The target was a nucleoside phosphorylase domain-containing protein from Sulfolobaceae.

Target sequence: MLVLNEKIPEKVILVEEPEIADLISRYMKVVKTIRSRGYTIHIGLYNNSPVAISSHGVGGPSLALILEELIQNGAKVILRYGTAGAIECSNVGKYLIPLGVSHHTQSSLYQRIRGDIIPSLFPDLELAFGLYKFLKERRRNVIYGSIFQSDDFYAESHITNDDAIDMETGTLFLISRLKKVRAVSLVILANCKGKDWIDYESIYSADAPLILQYMSNIDLSE

Starting minibinder sequence: MSFSEDSEELLEAVARFSRLIRRGDVSEEFRQLYEQMLKNIKNGNYTDAEIIQEYLEKILKEQ

Folding the sequences together gives this model.
């Protein structure tokens, strides 16, 4: 293990930055914090339910490293709570729950699959629908759609019929399916081409308790 | 037994916490967390039960 030397709760929230992990952890009863190789993991409780918050860094390879270690140490249910660029600027400020992922044929995903195979990349249906309903009931503006996973933020082709662009959701869905764990992605549509980033940190601050509440309510009994 | 030291430590903690609860020496938060610990054990979620146990031990140490 490069980062983890700890047992991990079955429910994990992944965020891009250590600073966002710290922000969300303020709503938790933290038992342990790990800071290693640029990753931050907070292990603790929300509403008496164990949960971990982990940063995943930028890009599929960075997420792949920590996600693999989280799964090997006990993670079973993964929610990525991140940011993405909106293709249509009218969607900036909304949440998107990706239901499918597009990518380049020469993407980093092909470290885990044969190059002649087009992977099916989609979330756990029950997690995605449950999250959508939970947020809608709380008057959040959430949409379903597709997302393009880019491996290079500054070299995006923009030739896509997707609703958004990020750098990690496809890697999350691929690894979780290969390892037989449940995953969902939730992204703040934080910018679009030609527009500055919105204040997404304020959205994290306002909604972190909702995301923690959603995760704490997931029943792991079989 | 190979079914592990972690399982034995969990069962010992259950016994200790049960005694504290019977004596009335713990908060309602402690009781609610203990119930969640037991639910996780019953459901086979032993890692989650150990996370709760660690927090309960922290509460006791701070008293």
């Amino acid at each position: 293990m490069l980062v983890l030397n700890e047992k991990i709760p079955e429910k994990v929230i992944l965020v891009e930055e250590p600073e966002i992990a710290d922000l969300i952890s303020r709503y938790m009863k933290v038992v342990k914090t790990i800071r290693s190789r640029g990753y931050t993991i907070h292990i603790g409780l929300y509403n008496n339910s164990p949960v971990a918050i982990s940063s995943h860094g930028v890009g599929g390879p960075s997420l792949a490293l920590i996600l693999e270690e989280l799964i090997q140490n006990g993670a079973k249910v993964i929610l990525r709570y991140g940011t993405a660029g909106a293709i249509e600027c009218s969607n900036v400020g909304k949440y998107l729950i990706p239901l499918g992922v597009s990518h380049h044929t020469q993407s980093s995903l092909y470290q885990r699959i044969r190059g002649d195979i087009i992977p099916s990349l989609f979330p756990d249906l029950e997690l995605a629908f449950g999250l959508y309903k939970f947020l809608k009931e709380r008057r959040r503006n959430v949409i379903y759609g597709s997302i393009f996973q880019s491996d290079d933020f500054y070299a995006e082709s923009h030739i896509t019929n997707d609703d958004a662009i990020d750098m990690e959701t496809g890697t999350l869905f691929l690894i979780s399916r290969l390892k037989k764990v449940r995953a969902v992605s939730l992204v703040i549509l934080a910018n679009c081409k030609g527009k500055d980033w919105i204040d997404y940190e304020s959205i994290y601050s306002a909604d972190a308790p909702l995301i923690l509440q959603y995760m704490s309510n997931i029943d792991l009994s079989e | 037994m190979s079914f592990s030291e972690d399982s034995e430590e969990l069962l010992e903690a259950v016994a200790r916490f049960s005694r504290l609860i019977r004596r009335g020496d713990v908060s309602e938060e402690f009781r609610q967390l203990y119930e969640q610990m037991l639910k996780n054990i019953k459901n086979g979620n032993y890692t989650d039960a150990e996370i709760i146990q660690e927090y309960l031990e922290k509460i006791l140490k701070e008293q």

All structures and binding outcomes described here were computed, and none was measured.

The first candidate changed binder glutamate 29 to glutamine and asparagine 45 to glutamine. Its predicted grip on the target neither tightened nor loosened appreciably, so the starting design remained the parent sequence. In helix 2, position 29 gave up a salt bridge with target Lys29, while loop residue Gln45 packed against and hydrogen-bonded to target Glu10, which Asn45 had only grazed. The loss and gain may have cancelled, or both may have been small.

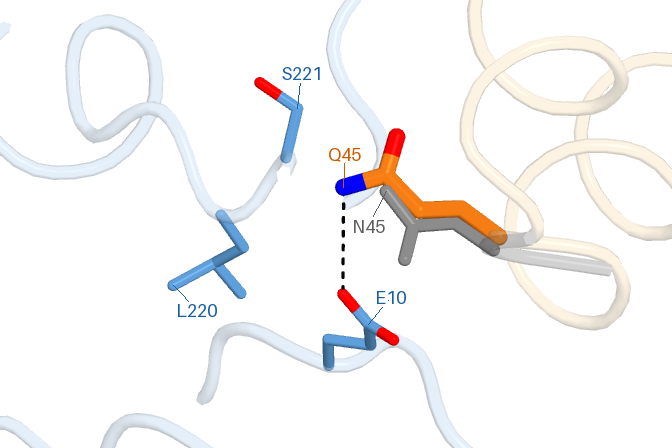
Asparagine 45 to glutamine, with the old side chain in gray, the new one in orange, and target Glu10, Leu220 and Ser221 in blue. Throughout, dashed lines are the polar contacts of just the one model drawn; only those that persist from model to model count as bonds in the text.

Mutating asparagine 43 to aspartate and tyrosine 55 to arginine was predicted to impair binding severely, and neither mutation was kept. Asn43 in helix 2 had rested against target Ser221, and Tyr55 in helix 3 against target Lys29, Val31 and Leu45. The candidate could not be placed reliably on the target. Plausibly, arginine replaced a ring suited to that largely nonpolar patch with a positive charge beside a lysine, although Asp43 may have contributed.

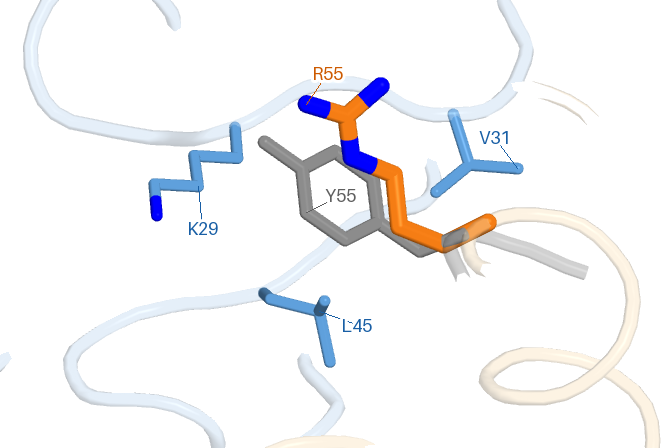
Tyrosine 55 to arginine, shown with target Lys29, Val31 and Leu45.

Had asparagine 45 to glycine and isoleucine 52 to threonine been adopted, the target would have been held more weakly, according to the prediction. Ile52 in helix 3 had packed against target Pro50, whereas Asn45 only brushed target Glu10 and Leu220. The new contacts were uncertain, but the smaller, more polar threonine may have covered the proline poorly, and glycine may have loosened the loop.

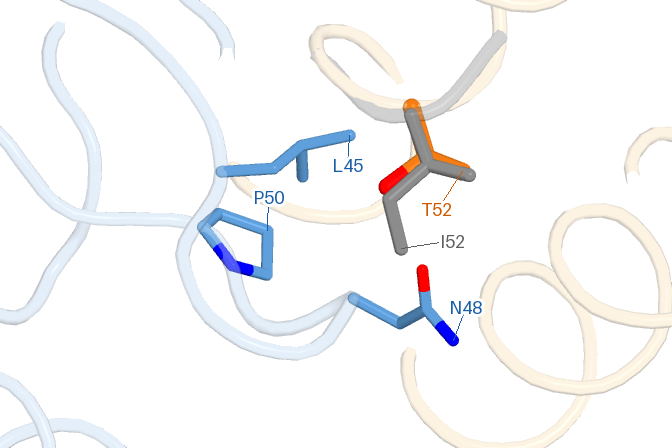
Isoleucine 52 to threonine, shown with target Leu45, Asn48 and Pro50.

The candidate combining glutamate 29 to aspartate with aspartate 48 to tryptophan was flagged for a large drop in predicted affinity and set aside. Asp48 in helix 3 had hydrogen-bonded to the backbone of target Glu10 and packed against that residue and Pro50. No dependable bound arrangement emerged. Tryptophan was probably too bulky for this polar contact, and shortening binder residue 29 may also have strained its salt bridge with target Lys29.

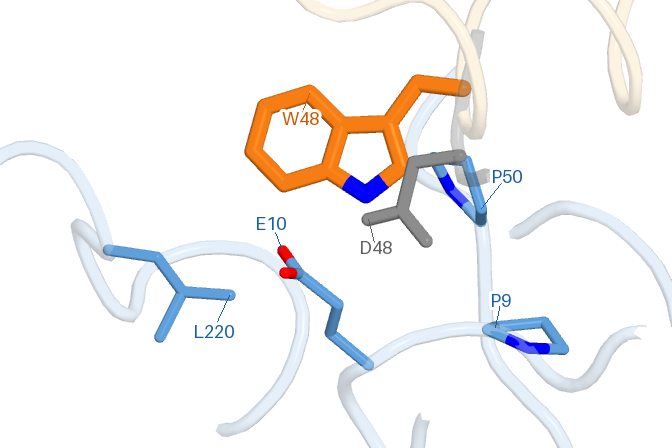
Aspartate 48 to tryptophan, shown with target Pro9, Glu10, Pro50 and Leu220.

In comparison to the parent sequence, the binder carrying isoleucine 51 to serine and glutamate 54 to lysine showed a large loss of predicted affinity and was discarded. Both positions lay in helix 3, where Ile51 had nestled among target Pro9, Ile43 and Pro50, and Glu54 had leaned on target Val31. The candidate's placement was unresolved. A small polar serine would be expected to fill that hydrophobic site badly, though its effect could not be separated from the charge reversal.

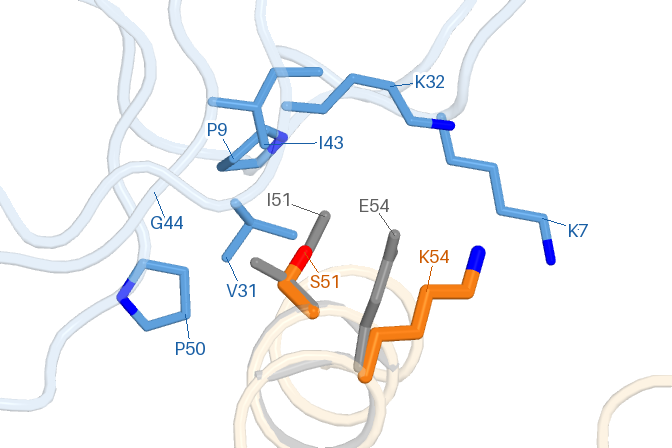
Isoleucine 51 to serine and glutamate 54 to lysine, overlaid on the parent's pose, with target residues including Pro9, Val31, Lys32, Ile43 and Pro50.

With serine 2 to threonine and isoleucine 59 to glutamine, the modelled grip on the target stayed about the same, and the parent sequence was retained. Neither position 2, in a loop, nor position 59, in helix 3, touched the target consistently before or after, which probably explained the tolerance.

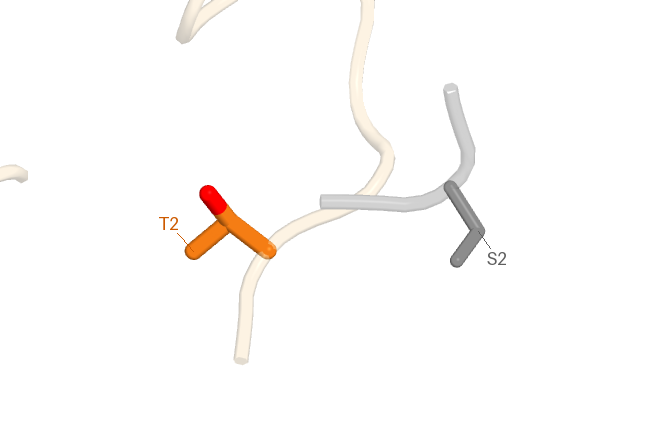
Serine 2 to threonine, with the parent binder overlaid on the candidate's pose and no target residue near enough to draw.

Changing threonine 47 to glutamine and glutamate 50 to lysine probably impaired binding, by the computed result, and the pair was dropped. Both original helix 3 residues had packed against target Lys7, and Glu50 had also formed a salt bridge with it. Although the new geometry was unreliable, a reasonable inference was that Lys50 turned attraction into repulsion. The longer Gln47 may also have fitted poorly.

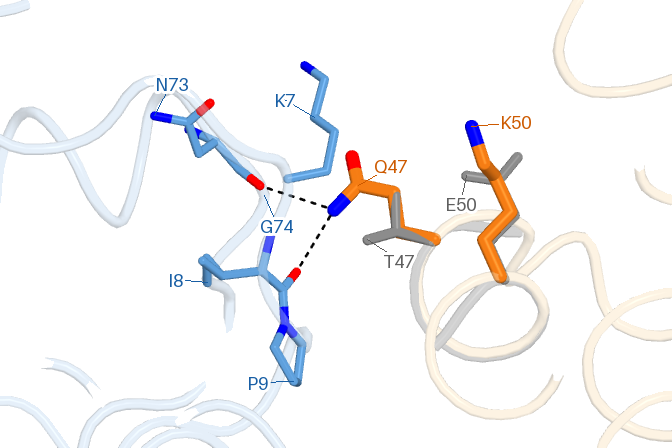
Threonine 47 to glutamine and glutamate 50 to lysine, shown with target Lys7, Ile8, Pro9, Asn73 and Gly74.

Had glutamate 29 to aspartate and tyrosine 55 to glycine been carried forward, a weaker hold on the target would have been expected. The complex could not be modelled with confidence, but glycine left no side chain to cover target Lys29, Val31 and Leu45, and the shorter aspartate may have struggled to reach that lysine. Both replacements of Tyr55 thus suggested a useful ring, though neither was tested alone.

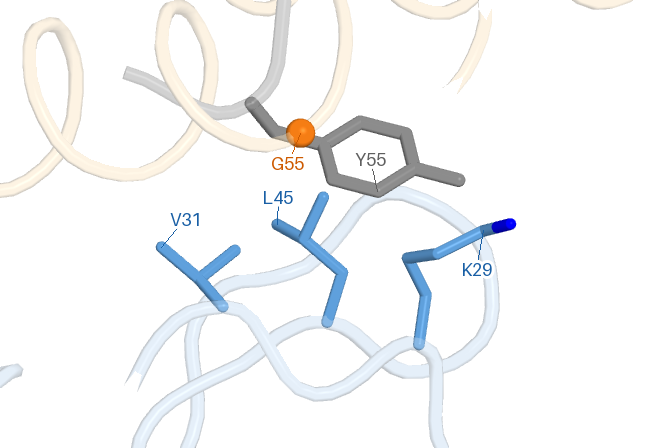
Tyrosine 55 to glycine, shown with target Lys29, Val31 and Leu45.

The candidate combining threonine 47 to asparagine with isoleucine 51 to valine registered a large rise in predicted affinity and became the parent sequence. Asn47 kept the contact with target Lys7, added packing against Ile8, and hydrogen-bonded to the target backbone at Ile8 and Asn73. Val51, although smaller than isoleucine, retained target Pro9, Ile43 and Pro50 and also reached Gly44 and Leu45. Binder Asp48 gained contact with target Pro9. Perhaps valine let helix 3 settle closer while the short amide matched exposed backbone groups, but neither mutation could be credited alone.

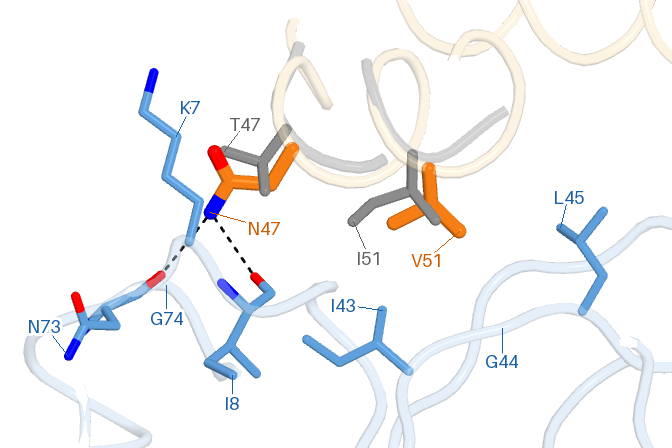
Isoleucine 51 to valine and threonine 47 to asparagine, with target residues including Lys7, Ile8, Ile43, Gly44, Leu45 and Asn73.

Relative to this new parent sequence, the binder carrying leucine 33 to serine and glutamate 50 to glutamine showed a loss of computed affinity and was not kept. In helix 2, position 33 exchanged packing against target Asn48 for a hydrogen bond, and binder Gln36 gained contact with the same residue. Gln50 lost the salt bridge and scarcely reached target Lys7. The new contacts apparently did not repay the loss of a nonpolar side chain and a charge pair.

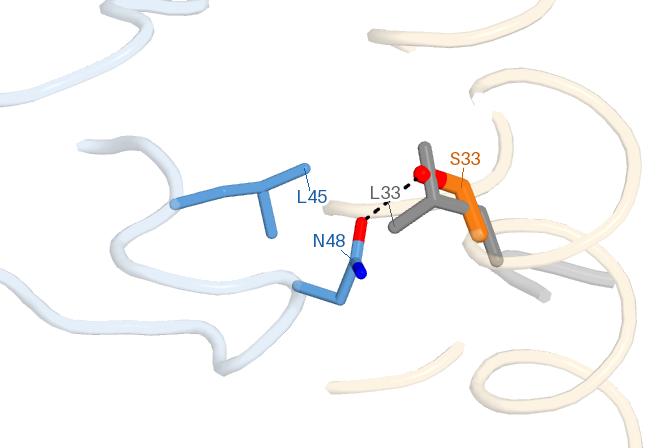
Leucine 33 to serine, shown with target Leu45 and Asn48.

With aspartate 6 to asparagine and aspartate 48 to glycine, the predicted grip loosened greatly, so the parent sequence stood. Asp6 in helix 1 had formed a salt bridge with target Lys7, while Asp48 had packed against target Pro9, Glu10 and Pro50 and bonded to the Glu10 backbone. No trustworthy complex was obtained. Losing either set of interactions could have mattered, as could glycine's tendency to destabilize helices.

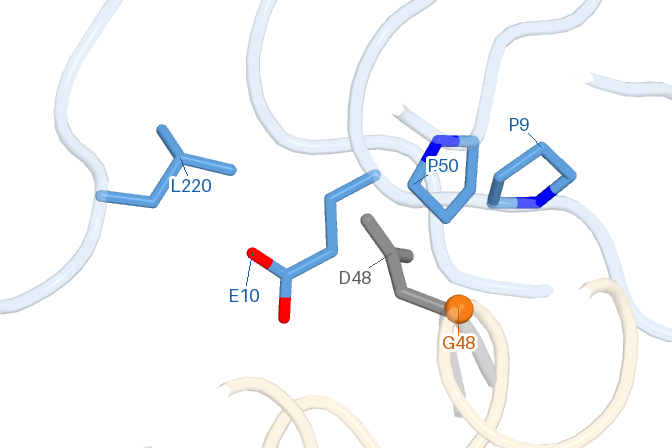
Aspartate 48 to glycine, shown with target Pro9, Glu10, Pro50 and Leu220.

Mutating asparagine 40 to tyrosine and lysine 58 to glutamine was predicted to improve binding, and both mutations entered the parent sequence. Asn40 in helix 2 had made no lasting contact, whereas Tyr40 lay against target Pro50 and Leu220, nonpolar partners suited to a ring. Lys58 in helix 3 had only skimmed target Val30, whereas Gln58 packed against target Val31 and hydrogen-bonded to its backbone. Elsewhere, binder Asn45 traded packing against target Glu10 for hydrogen bonds to Glu10 and the Ser221 backbone, and binder Asp48 reached target Leu220. The gain plausibly came from this broader interface, with each mutation's share unknown.

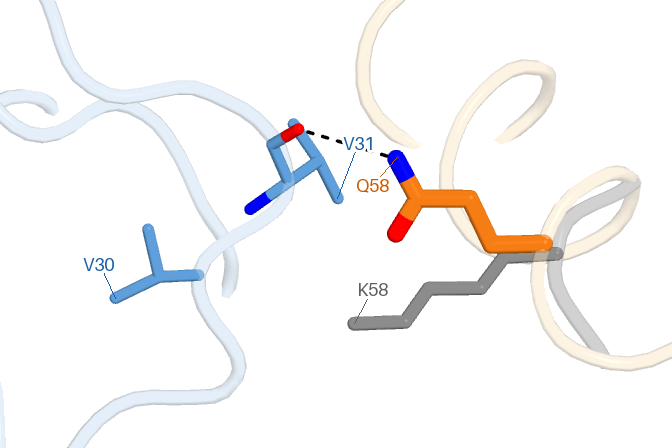
Lysine 58 to glutamine, shown with target Val30 and Val31.

Had glutamine 32 to glutamate and aspartate 48 to asparagine been adopted, the target would have been held more weakly in the model. Position 32 in helix 2 hardly touched target Asn48 in either form. The binder's new Asn48 kept the bond to the target Glu10 backbone and the packing against Pro50, but lost Pro9 and Leu220. Binder Tyr40 and Asn45 also lost target Leu220, and Asn45 its bond to target Ser221. Removing a negative charge near target Glu10 might have looked helpful, yet the surrounding contacts thinned.

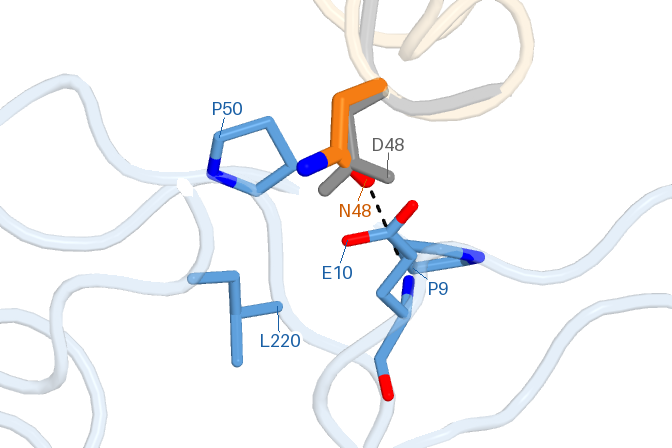
Aspartate 48 to asparagine, shown with target Pro9, Glu10, Pro50 and Leu220.

Aspartate 48 to asparagine, this time paired with glutamine 53 to lysine, was flagged for lower predicted affinity and left behind. Position 53 in helix 3 had no stable target contact before or after. Binder Asn48 retained only target Pro50, binder Tyr40 and Asn45 again lost target Leu220, and binder Asp6 lost its salt bridge with target Lys7. Two losses with different peripheral partner mutations suggested that aspartate itself helped organize this region, although the contacts did not reveal why.

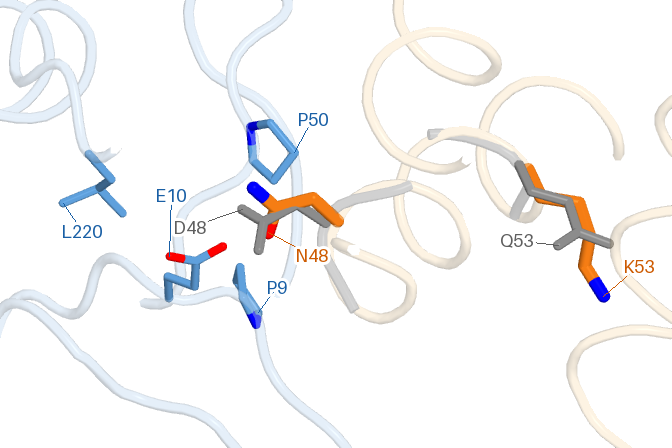
Aspartate 48 to asparagine and glutamine 53 to lysine, shown with target Pro9, Glu10, Pro50 and Leu220.

Compared with the parent sequence, the binder carrying serine 2 to threonine and glutamate 35 to arginine showed essentially no change in predicted affinity, and neither mutation was retained. Neither the loop position nor position 35 in helix 2 engaged the target steadily in either design, which probably explained why even a charge reversal was tolerated.

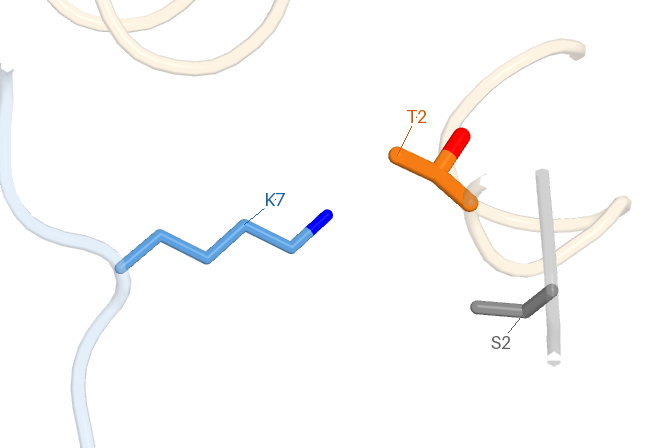
Serine 2 to threonine, shown with target Lys7.

The best design overall carried asparagine 40 to tyrosine, threonine 47 to asparagine, isoleucine 51 to valine and lysine 58 to glutamine. Its interface was modelled with confidence, and it was predicted to bind far better than the starting design.

Final sequence: MSFSEDSEELLEAVARFSRLIRRGDVSEEFRQLYEQMLKYIKNGNYNDAEVIQEYLEQILKEQ

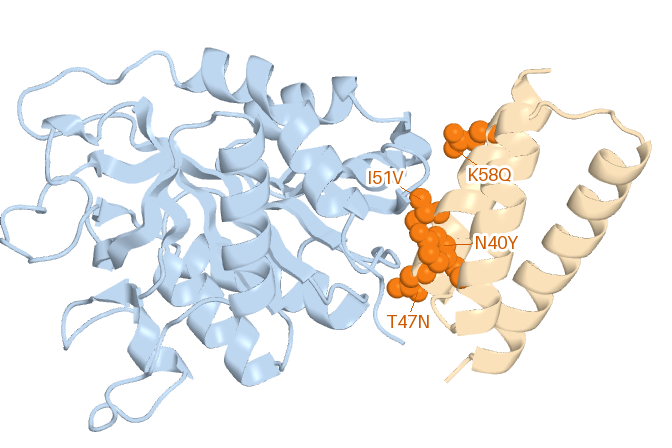
The whole final complex, with the target in pale blue, the binder in pale orange and side chains that differ from the start as orange spheres.

The predictions favored an interface carried by binder helix 3. Its nonpolar center was a compact Val51 against target Pro9, Ile43, Gly44, Leu45 and Pro50, flanked by hydrophobic Ile52 on target Pro50 and aromatic Tyr55 across target Lys29, Val31 and Leu45. From helix 2, Leu33 added packing against target Leu45 and Asn48, and the Tyr40 ring covered target Pro50 and Leu220.

Around that center, the predictions favored polar side chains that reached the target's backbone: Asn47 to Ile8 and Asn73, Asp48 to Glu10, Gln58 to Val31, and Asn45 to Ser221. They also favored keeping acidic Asp6 and Glu50 beside target Lys7, while the salt bridge from Glu29 to target Lys29 seemed more negotiable.

Since mutations always came in pairs, the lessons for single positions remained inferences. The predictions argued against replacing binder Asp48, even with asparagine, removing the ring at 55, putting small polar residues at 33, 51 or 52, and neutralizing or reversing the charges facing target Lys7. Candidates altered only outside the interface brought no clear predicted gain.